A nanobody against a putative Paenibacillaceae integrase

The target was a putative site-specific integrase from Paenibacillaceae, possibly a single domain of it: MNINEEKKELKGSDVDQTLFADYMLEWLETVKPSTELITYISYTNAVKKRIAPYFSEKGITLQELKPHHIQEFYNYALNEWKVKANTVIHYHANIRSALHQVYIT

The starting binder was a nanobody (VHH): QVQLVETGGGSVQAGDSLTLSCAASERTSSLYIRGWYRQVPGKEREPVAALVWDSDVTNYADSVEGRFTISRDNAKNTMYLRMSSLKPEDTAVYYCAASEDDDANSSFDYWGQGTQVTVSS

Folding the sequences together gives this model.
């Protein structure tokens, strides 16, 4: 995914000023109707427990978000929280899906 | 070793209410996702409802939404399923389940032995 190229299509909208943490929380509500019961609970746990708090503390907007910010999050999860590699794969899938949704709409 | 024990199953008439309980034997903050499944003989076990233990996030299968309510009592380390407006198609063995991992995509670490719910016309 080329986040920088996709982000150019978002300039000049309210999305440019949205914190990435807040966008991820909004994404949860957007996907709920089309997501299986247990999968949605897993998404919600990952986003509300880890993804949103981490990025909220960083204060990174969607416009500012770069691939290295996301990689730093994965490294932090592996090294500090000692999550399994499979857990990071799920974080990646959530973030990728949420960012892809922004660019499509 | 975590053990999950369901209680509250039984036989009722269509339209009745019934509340299931699932007590966990150990207080551990690592049981982040808990849920209820049910199984009709000859069919695969299906999810009914689930919650995130340390938040107010819940989700339900379409077939039970509006009729069933999942809840918890943290002090008793117990999860509940309040079932209202029961229908014959709700007849099944109900299982509680819990996961120690925050990525429990339909793969739970602990399961109860099940409790029978039978709903007659």
């Amino acid at each position: 995914m080329n986040i920088n190229e996709e982000k150019k299509e978002l300039k000049g909208s309210d999305v440019d000023q949205t914190l990435f943490a807040d966008y991820m929380l909004e994404w949860l509500e957007t996907v709920k109707p089309s997501t299986e019961l247990i999968t949605y609970i897993s998404y919600t746990n990952a986003v509300k427990k880890r993804i949103a708090p981490y990025f909220s503390e960083k204060g990174i907007t969607l416009q500012e978000l770069k691939p290295h910010h996301i990689q730093e999050f994965y490294n932090y999860a592996l090294n500090e929280w000692k999550v399994k590699a499979n857990t990071v794969i799920h974080y990646h899938a959530n973030i990728r899906s949420a960012l892809h949704q922004v660019y499509i709409t | 070793q975590v053990q999950l024990v369901e209680t509250g199953g039984g036989s009722v008439q269509a339209g009745d209410s019934l509340t299931l309980s699932c007590a966990a034997s150990e207080r551990t903050s690592s049981l982040y996702i808990r849920g209820w499944y049910r199984q009709v003989p000859g069919k695969e076990r299906e999810p009914v409802a689930a919650l995130v233990w340390d938040s107010d996030v819940t989700n339900y299968a379409d077939s039970v939404e509006g009729r069933f309510t999942i809840s918890r009592d943290n002090a008793k380390n117990t999860m509940y399923l309040r079932m209202s407006s029961l229908k014959p198609e709700d007849t099944a063995v109900y299982y509680c389940a819990a996961s120690e991992d925050d990525d429990a995509n339909s793969s739970f670490d602990y399961w109860g032995q099940g409790t029978q719910v039978t709903v007659s016309s």

The site was mostly helical, with exposed hydrophobic residues (L37, I38, I41), polar ones (S42, N45, H90) and basic ones (K48, K49, R50, K84). Initially, the binder's framework Y37 and P47 and its CDR3 F108 lay against the target's I38. CDR1 and CDR2 surrounded I41, and CDR3 reached S42, N45, K84, H90 and Y91. Numbering is sequential along each chain, with no antibody scheme. Every structure and binding outcome here was computed, not measured.

Round 1. V52→A in CDR2, with D102→E and N105→R in CDR3, was flagged as a large predicted affinity gain. The smaller A52 only grazed the target's I41 and N45. E102 kept the backbone hydrogen bond to N45 and gave up one to Y91, but formed salt bridges with K49 and R50. R105 traded hydrogen bonds to S42 and H90 for packing against T39, Y43 and H90. The binder's D54 also paired with K49. Better charge pairing plausibly helped, although no mutation was isolated. This became the working design.

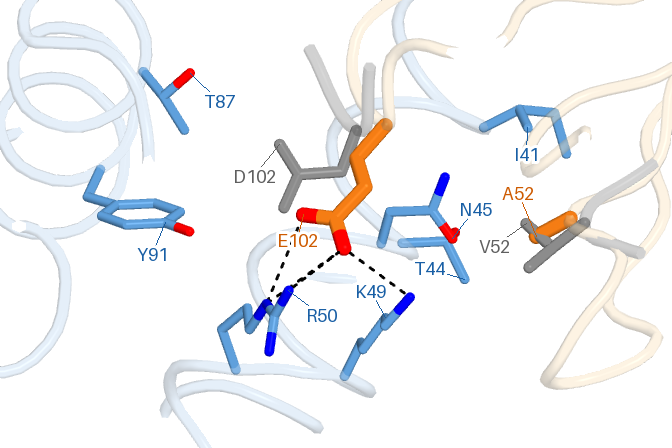
D102→E and V52→A near the target's I41, N45, K49 and R50, with old side chains gray, new ones orange and target residues blue. Throughout, dashed lines are the polar contacts of just the one model drawn; a bond that most other predictions lack is treated as absent in the text.

Round 2. When Y32→F and I33→L in CDR1 and D54→N in CDR2 were applied, predicted binding fell sharply. F32 lost the tyrosine's faint contacts, and L33 merely brushed the target's I41, where isoleucine had rested against both I41 and S42. Neutral N54 lost the salt bridge to K49. Both shape and charge may have mattered, and the mutations were dropped.

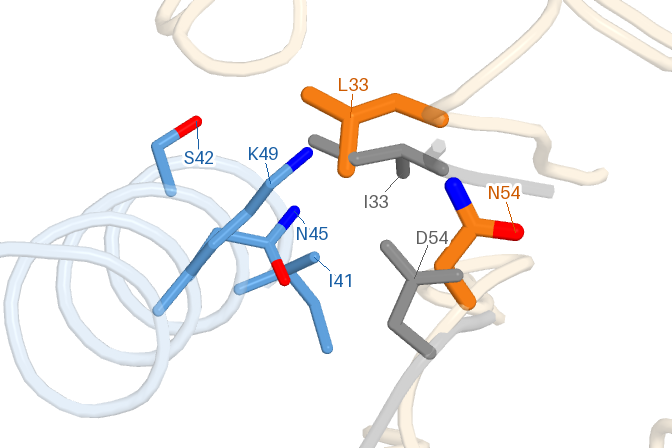
I33→L and D54→N with the target's I41, S42, N45 and K49.

Round 3. For predicted binding, V57→I in CDR2 with S107→G in CDR3 was detrimental. I57 met the target's T44 and K48 just as valine had, and neither residue at 107 made a lasting contact. The binder's D103, however, lost a hydrogen bond to S42. Glycine may have loosened CDR3, but the pair could not be separated, and neither was kept.

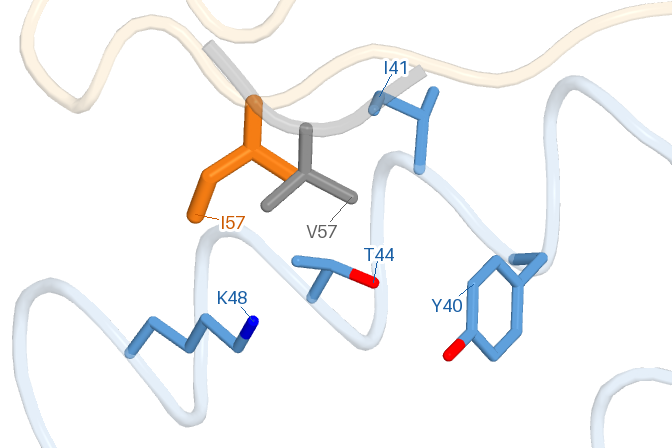
V57→I with the target's Y40, I41, T44 and K48.

Round 4. Y32→R with F108→L registered as a predicted affinity loss and was discarded. R32 had no persistent contact, whereas tyrosine had skimmed the target's N45 and K49. L108 still met I38, though with a smaller side chain. A positive charge near K49, or thinner cover over I38, could have been responsible.

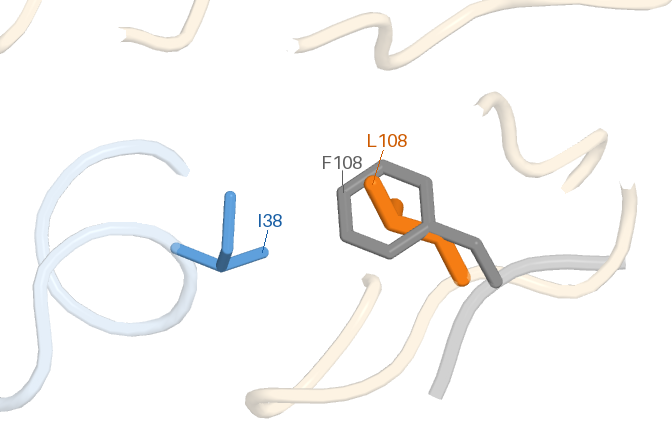
F108→L beside the target's I38, with the old binder laid onto the new pose.

Round 5. With L51→N and V57→Y in CDR2, modelled binding dropped steeply. Position 51 stayed at the margin of the target's I41, while Y57 lay against I41 and T44 instead of T44 and K48. The ring may have fitted poorly, or polar asparagine may have unsettled CDR2. The working design stood.

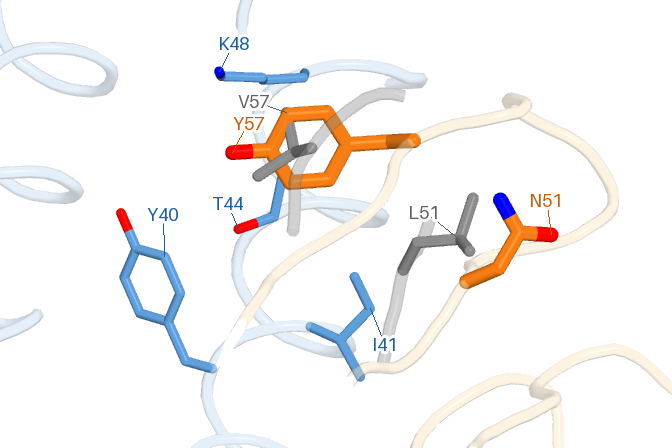
V57→Y and L51→N with the target's Y40, I41, T44 and K48.

Round 6. T58→I with N59→D, both in CDR2, was predicted to be detrimental. Position 58 remained peripheral. D59 gained a salt bridge to the target's K32 but lost the hydrogen bond to the L37 backbone and the packing against L37 and Y40. Aspartate lacks asparagine's amide donor, and the new ion pair apparently did not compensate. Both mutations were set aside.

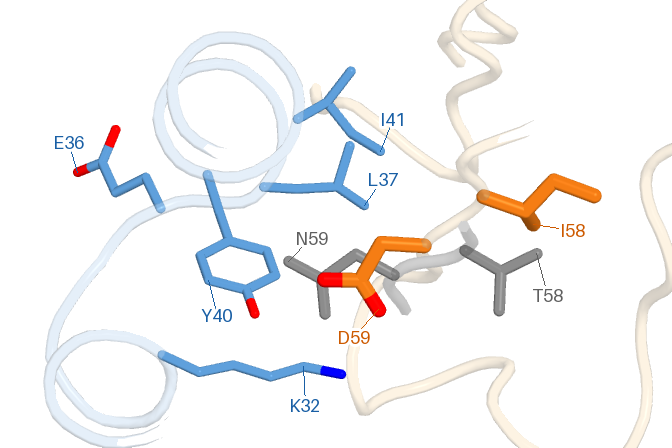
N59→D and T58→I with the target's K32, L37, Y40 and I41.

Round 7. N59→Q with the reversion E102→D came out as a predicted loss in affinity, and neither was retained. Q59 still touched the target's L37 and I41, but lost Y40 and the backbone hydrogen bond. D102 kept both salt bridges and hydrogen-bonded to N45 and Y91. Since either acid could reach K49 and R50, the longer amide at 59 seemed the likelier culprit.

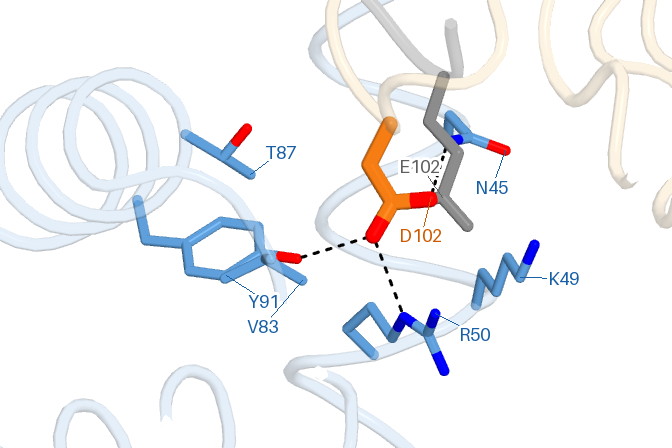
E102→D with the target's N45, K49, R50 and Y91.

Round 8. Applying I33→L with A50→I in CDR2 sent predicted binding far down. L33 again lost isoleucine's hold on the target's I41 and S42. I50 pressed against L37, I38 and I41, which alanine had only skirted, but the binder's F108 came off I38. Extra bulk here may have displaced neighboring contacts. The pair was rejected.

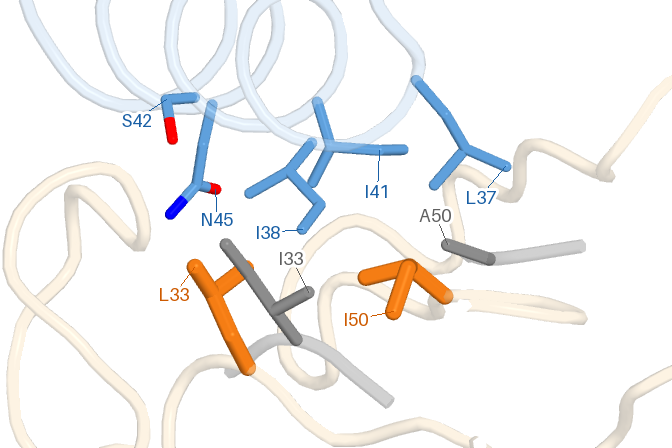
A50→I and I33→L with the target's L37, I38, I41, S42 and N45.

Round 9. For computed binding, D54→Y with the reversion R105→N was strongly detrimental. Y54 lost the salt bridge to the target's K49 and found nothing in its place. N105 hydrogen-bonded to H90 but no longer spanned T39 and Y43, as the long arginine had. Either loss could have contributed, so D54 and R105 stayed.

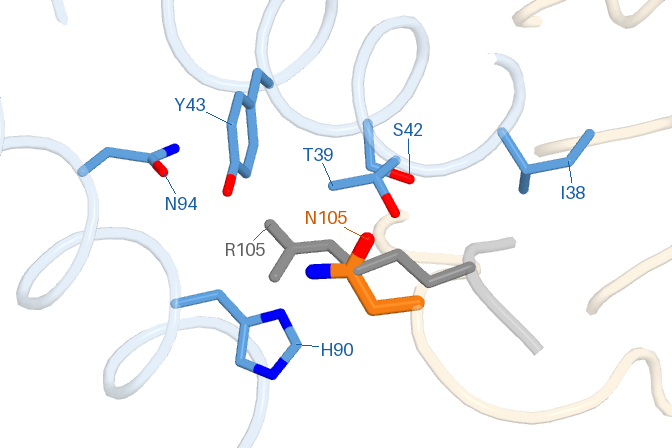
R105→N with the target's T39, S42, Y43 and H90.

Round 10. A104→K with F108→V, both in CDR3, was flagged as a large predicted affinity loss and abandoned. The backbone hydrogen bond from 104 to the target's S42 disappeared, and the short V108 no longer held I38. The binder's N59 and E102 also lost their hydrogen bonds to L37 and N45, suggesting that the whole interface had shifted.

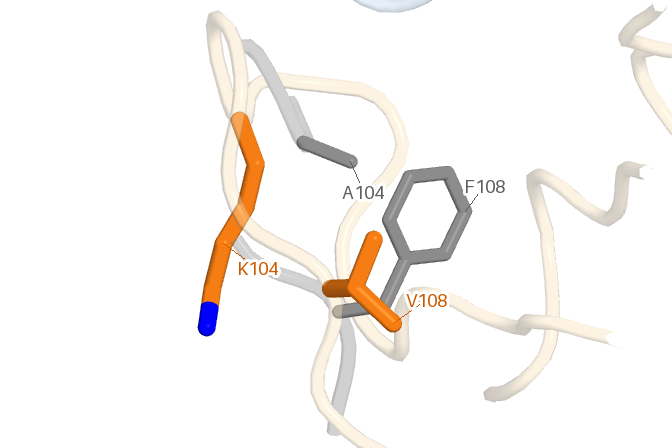
A104→K and F108→V, with the old binder laid onto the new pose and no target residue close enough to draw.

Round 11. With L51→W and A104→H, predicted binding stayed about level. W51 was as marginal to the target's I41 as leucine had been. H104 preserved the backbone bond to S42 and added contact with I38, while the binder's D103 lost S42 and R105 lost T39. Gains and losses may have cancelled, and the working design was unchanged.

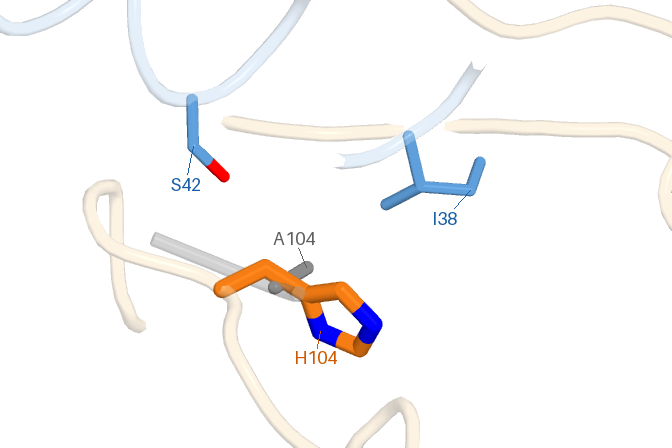
A104→H with the target's I38 and S42.

Round 12. L51→K with T58→V was predicted to be highly detrimental and was not kept. Both positions only brushed the target's I41 before and after, so their own contacts did not explain the result. The binder's V57 lost K48 and N59 lost Y40, hinting at an indirect disturbance of CDR2. Position 51 often faces the nanobody core, which would suit lysine or asparagine less than leucine or tryptophan.

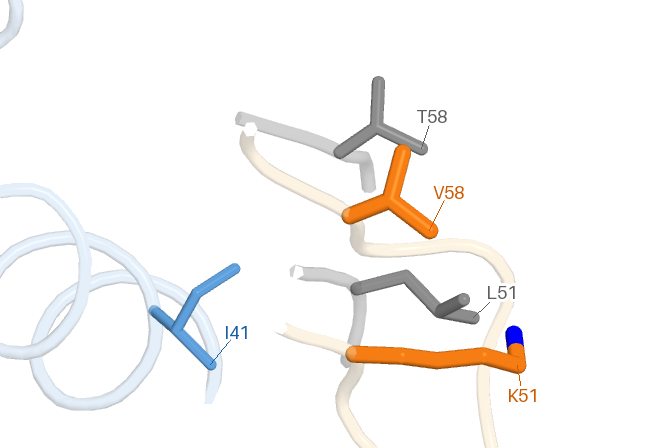
T58→V and L51→K with the target's I41.

Round 13. S55→T with V57→I, both in CDR2, registered as a predicted affinity gain. T55 made no stable contact, where serine had grazed the target's T44, and I57 kept T44 and K48. The binder's P47 regained I38, but that had also happened in designs that fared worse, so the contacts gave no clear explanation. I57 had been part of the loss in round 3, suggesting that the accompanying mutation mattered. Both mutations entered the working design.

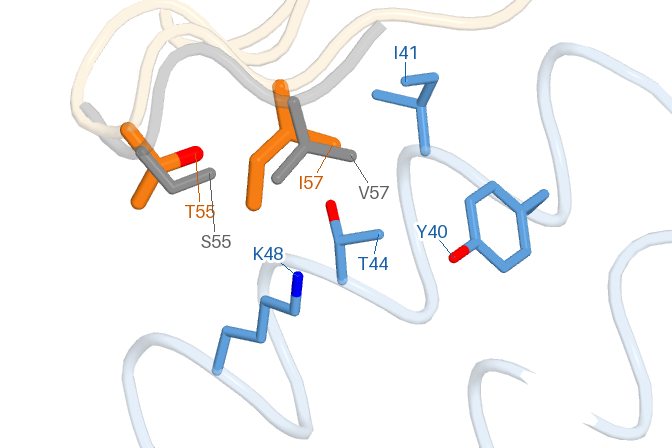
V57→I and S55→T with the target's Y40, I41, T44 and K48.

Round 14. When S29→D and Y32→K were introduced into CDR1, modelled binding went down. Position 29 stayed off the target, and K32 lost the tyrosine's light touch on N45 and K49. The binder's Y37 also left I38, and the E102 backbone switched from N45 to S42. As with arginine, repulsion from the target's K49 was possible but unproven. Neither mutation was carried forward.

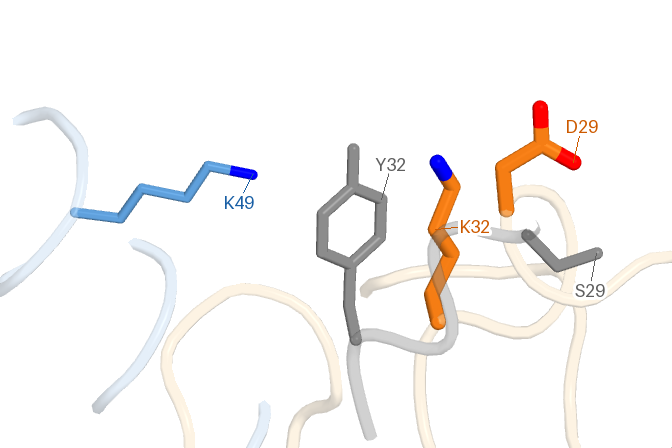
Y32→K and S29→D with the target's K49.

Round 15. For predicted binding, I33→S, A52→Q and E102→L together were severely detrimental. The complex could not be modelled reliably, so no new contacts could be read. The mutations removed the hydrophobic side chain on the target's I41, added bulk beside it and eliminated the charge facing K49 and R50. Any of these might have mattered, and all were discarded.

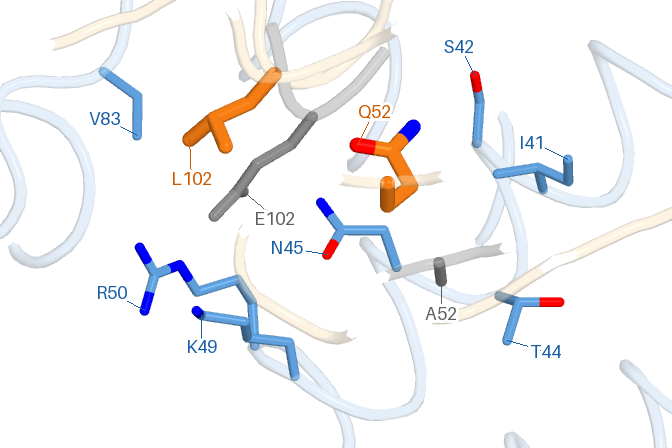
E102→L and A52→Q with the target's I41, N45, K49 and R50.

Round 16. Y32→A, I33→F and R105→N were flagged as a predicted affinity loss and dropped. A32 made no lasting contact, but F33 kept the target's I41 and S42 and added N45. N105 again reached only H90, and the binder's E102 lost its hold on N45. The weaker CDR3 contacts seemed a likelier cause than the phenylalanine.

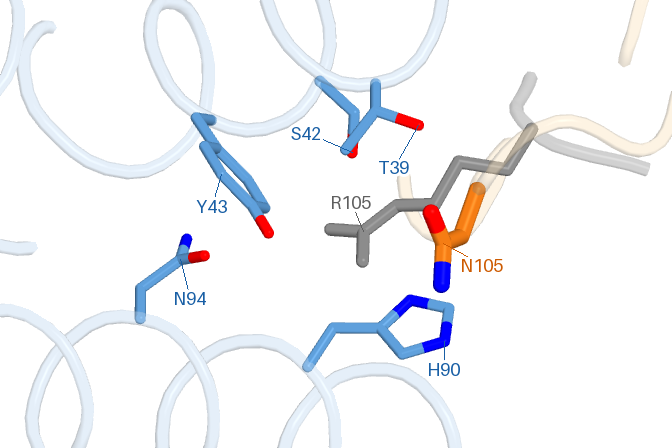
R105→N with the target's T39, S42, Y43 and H90.

Round 17. With Y32→W, A50→Y and D54→E, computed binding fell a long way. W32 skimmed the target's K49, and E54 preserved the salt bridge to it. Y50 covered L37, I38 and I41, but the binder's I33 lost I41, and its Y37 and P47 lost I38. As in round 8, a large residue at 50 appeared to crowd out other contacts. The working design was retained.

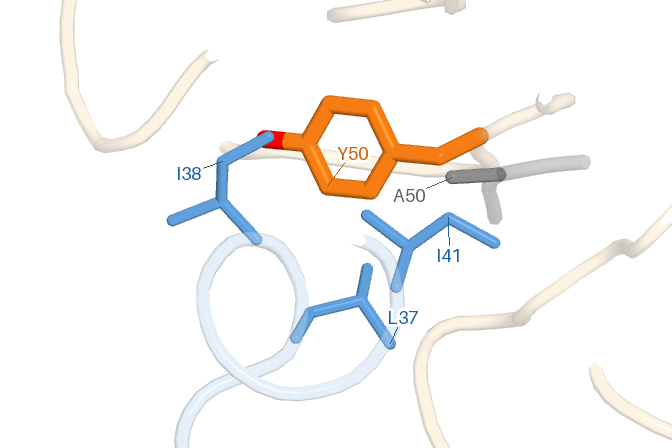
A50→Y with the target's L37, I38 and I41.

The best design came from round 13 and carried V52→A, S55→T, V57→I, D102→E and N105→R. Its predicted binding was far better than the starting nanobody's, and its modelled interface was moderately confident.

Final sequence: QVQLVETGGGSVQAGDSLTLSCAASERTSSLYIRGWYRQVPGKEREPVAALAWDTDITNYADSVEGRFTISRDNAKNTMYLRMSSLKPEDTAVYYCAASEDEDARSSFDYWGQGTQVTVSS

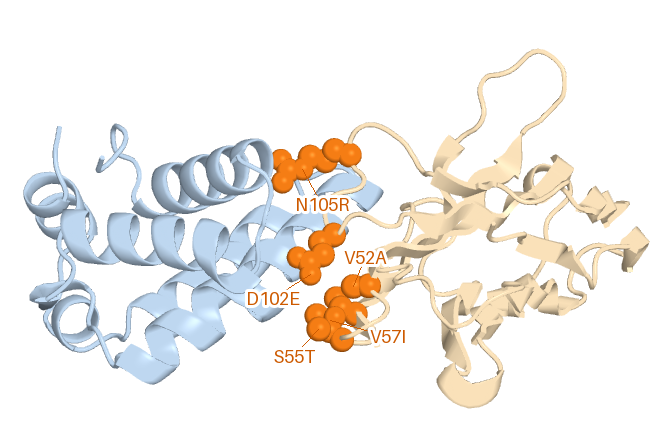
The final complex, with the target pale blue, the binder pale orange and side chains that differ from the start as orange spheres.

Since mutations always came in groups, the preferences at single positions remained inferences. Over the target's hydrophobic patch, the predictions favored the binder's I33 on I41, and its Y37, P47 and F108 around I38, with small alanines at 50 and 52. They favored asparagine at 59, suited to hydrogen-bonding with the L37 backbone, and a branched aliphatic residue at 57 against T44 and K48.

Opposite the target's basic residues, the predictions favored acids: D54 for K49, E102 for K49 and R50, and D101 for K84. In CDR3 they also favored D103 and the backbone at 104 bonding to S42, and the long R105 lying across T39, Y43 and H90. Designs were predicted to fare worse when they had bulk at 50, leucine at 33, a smaller residue at 108, no acid at 54, a polar residue at 51, a positive charge at 32, or a replacement for N59 or R105.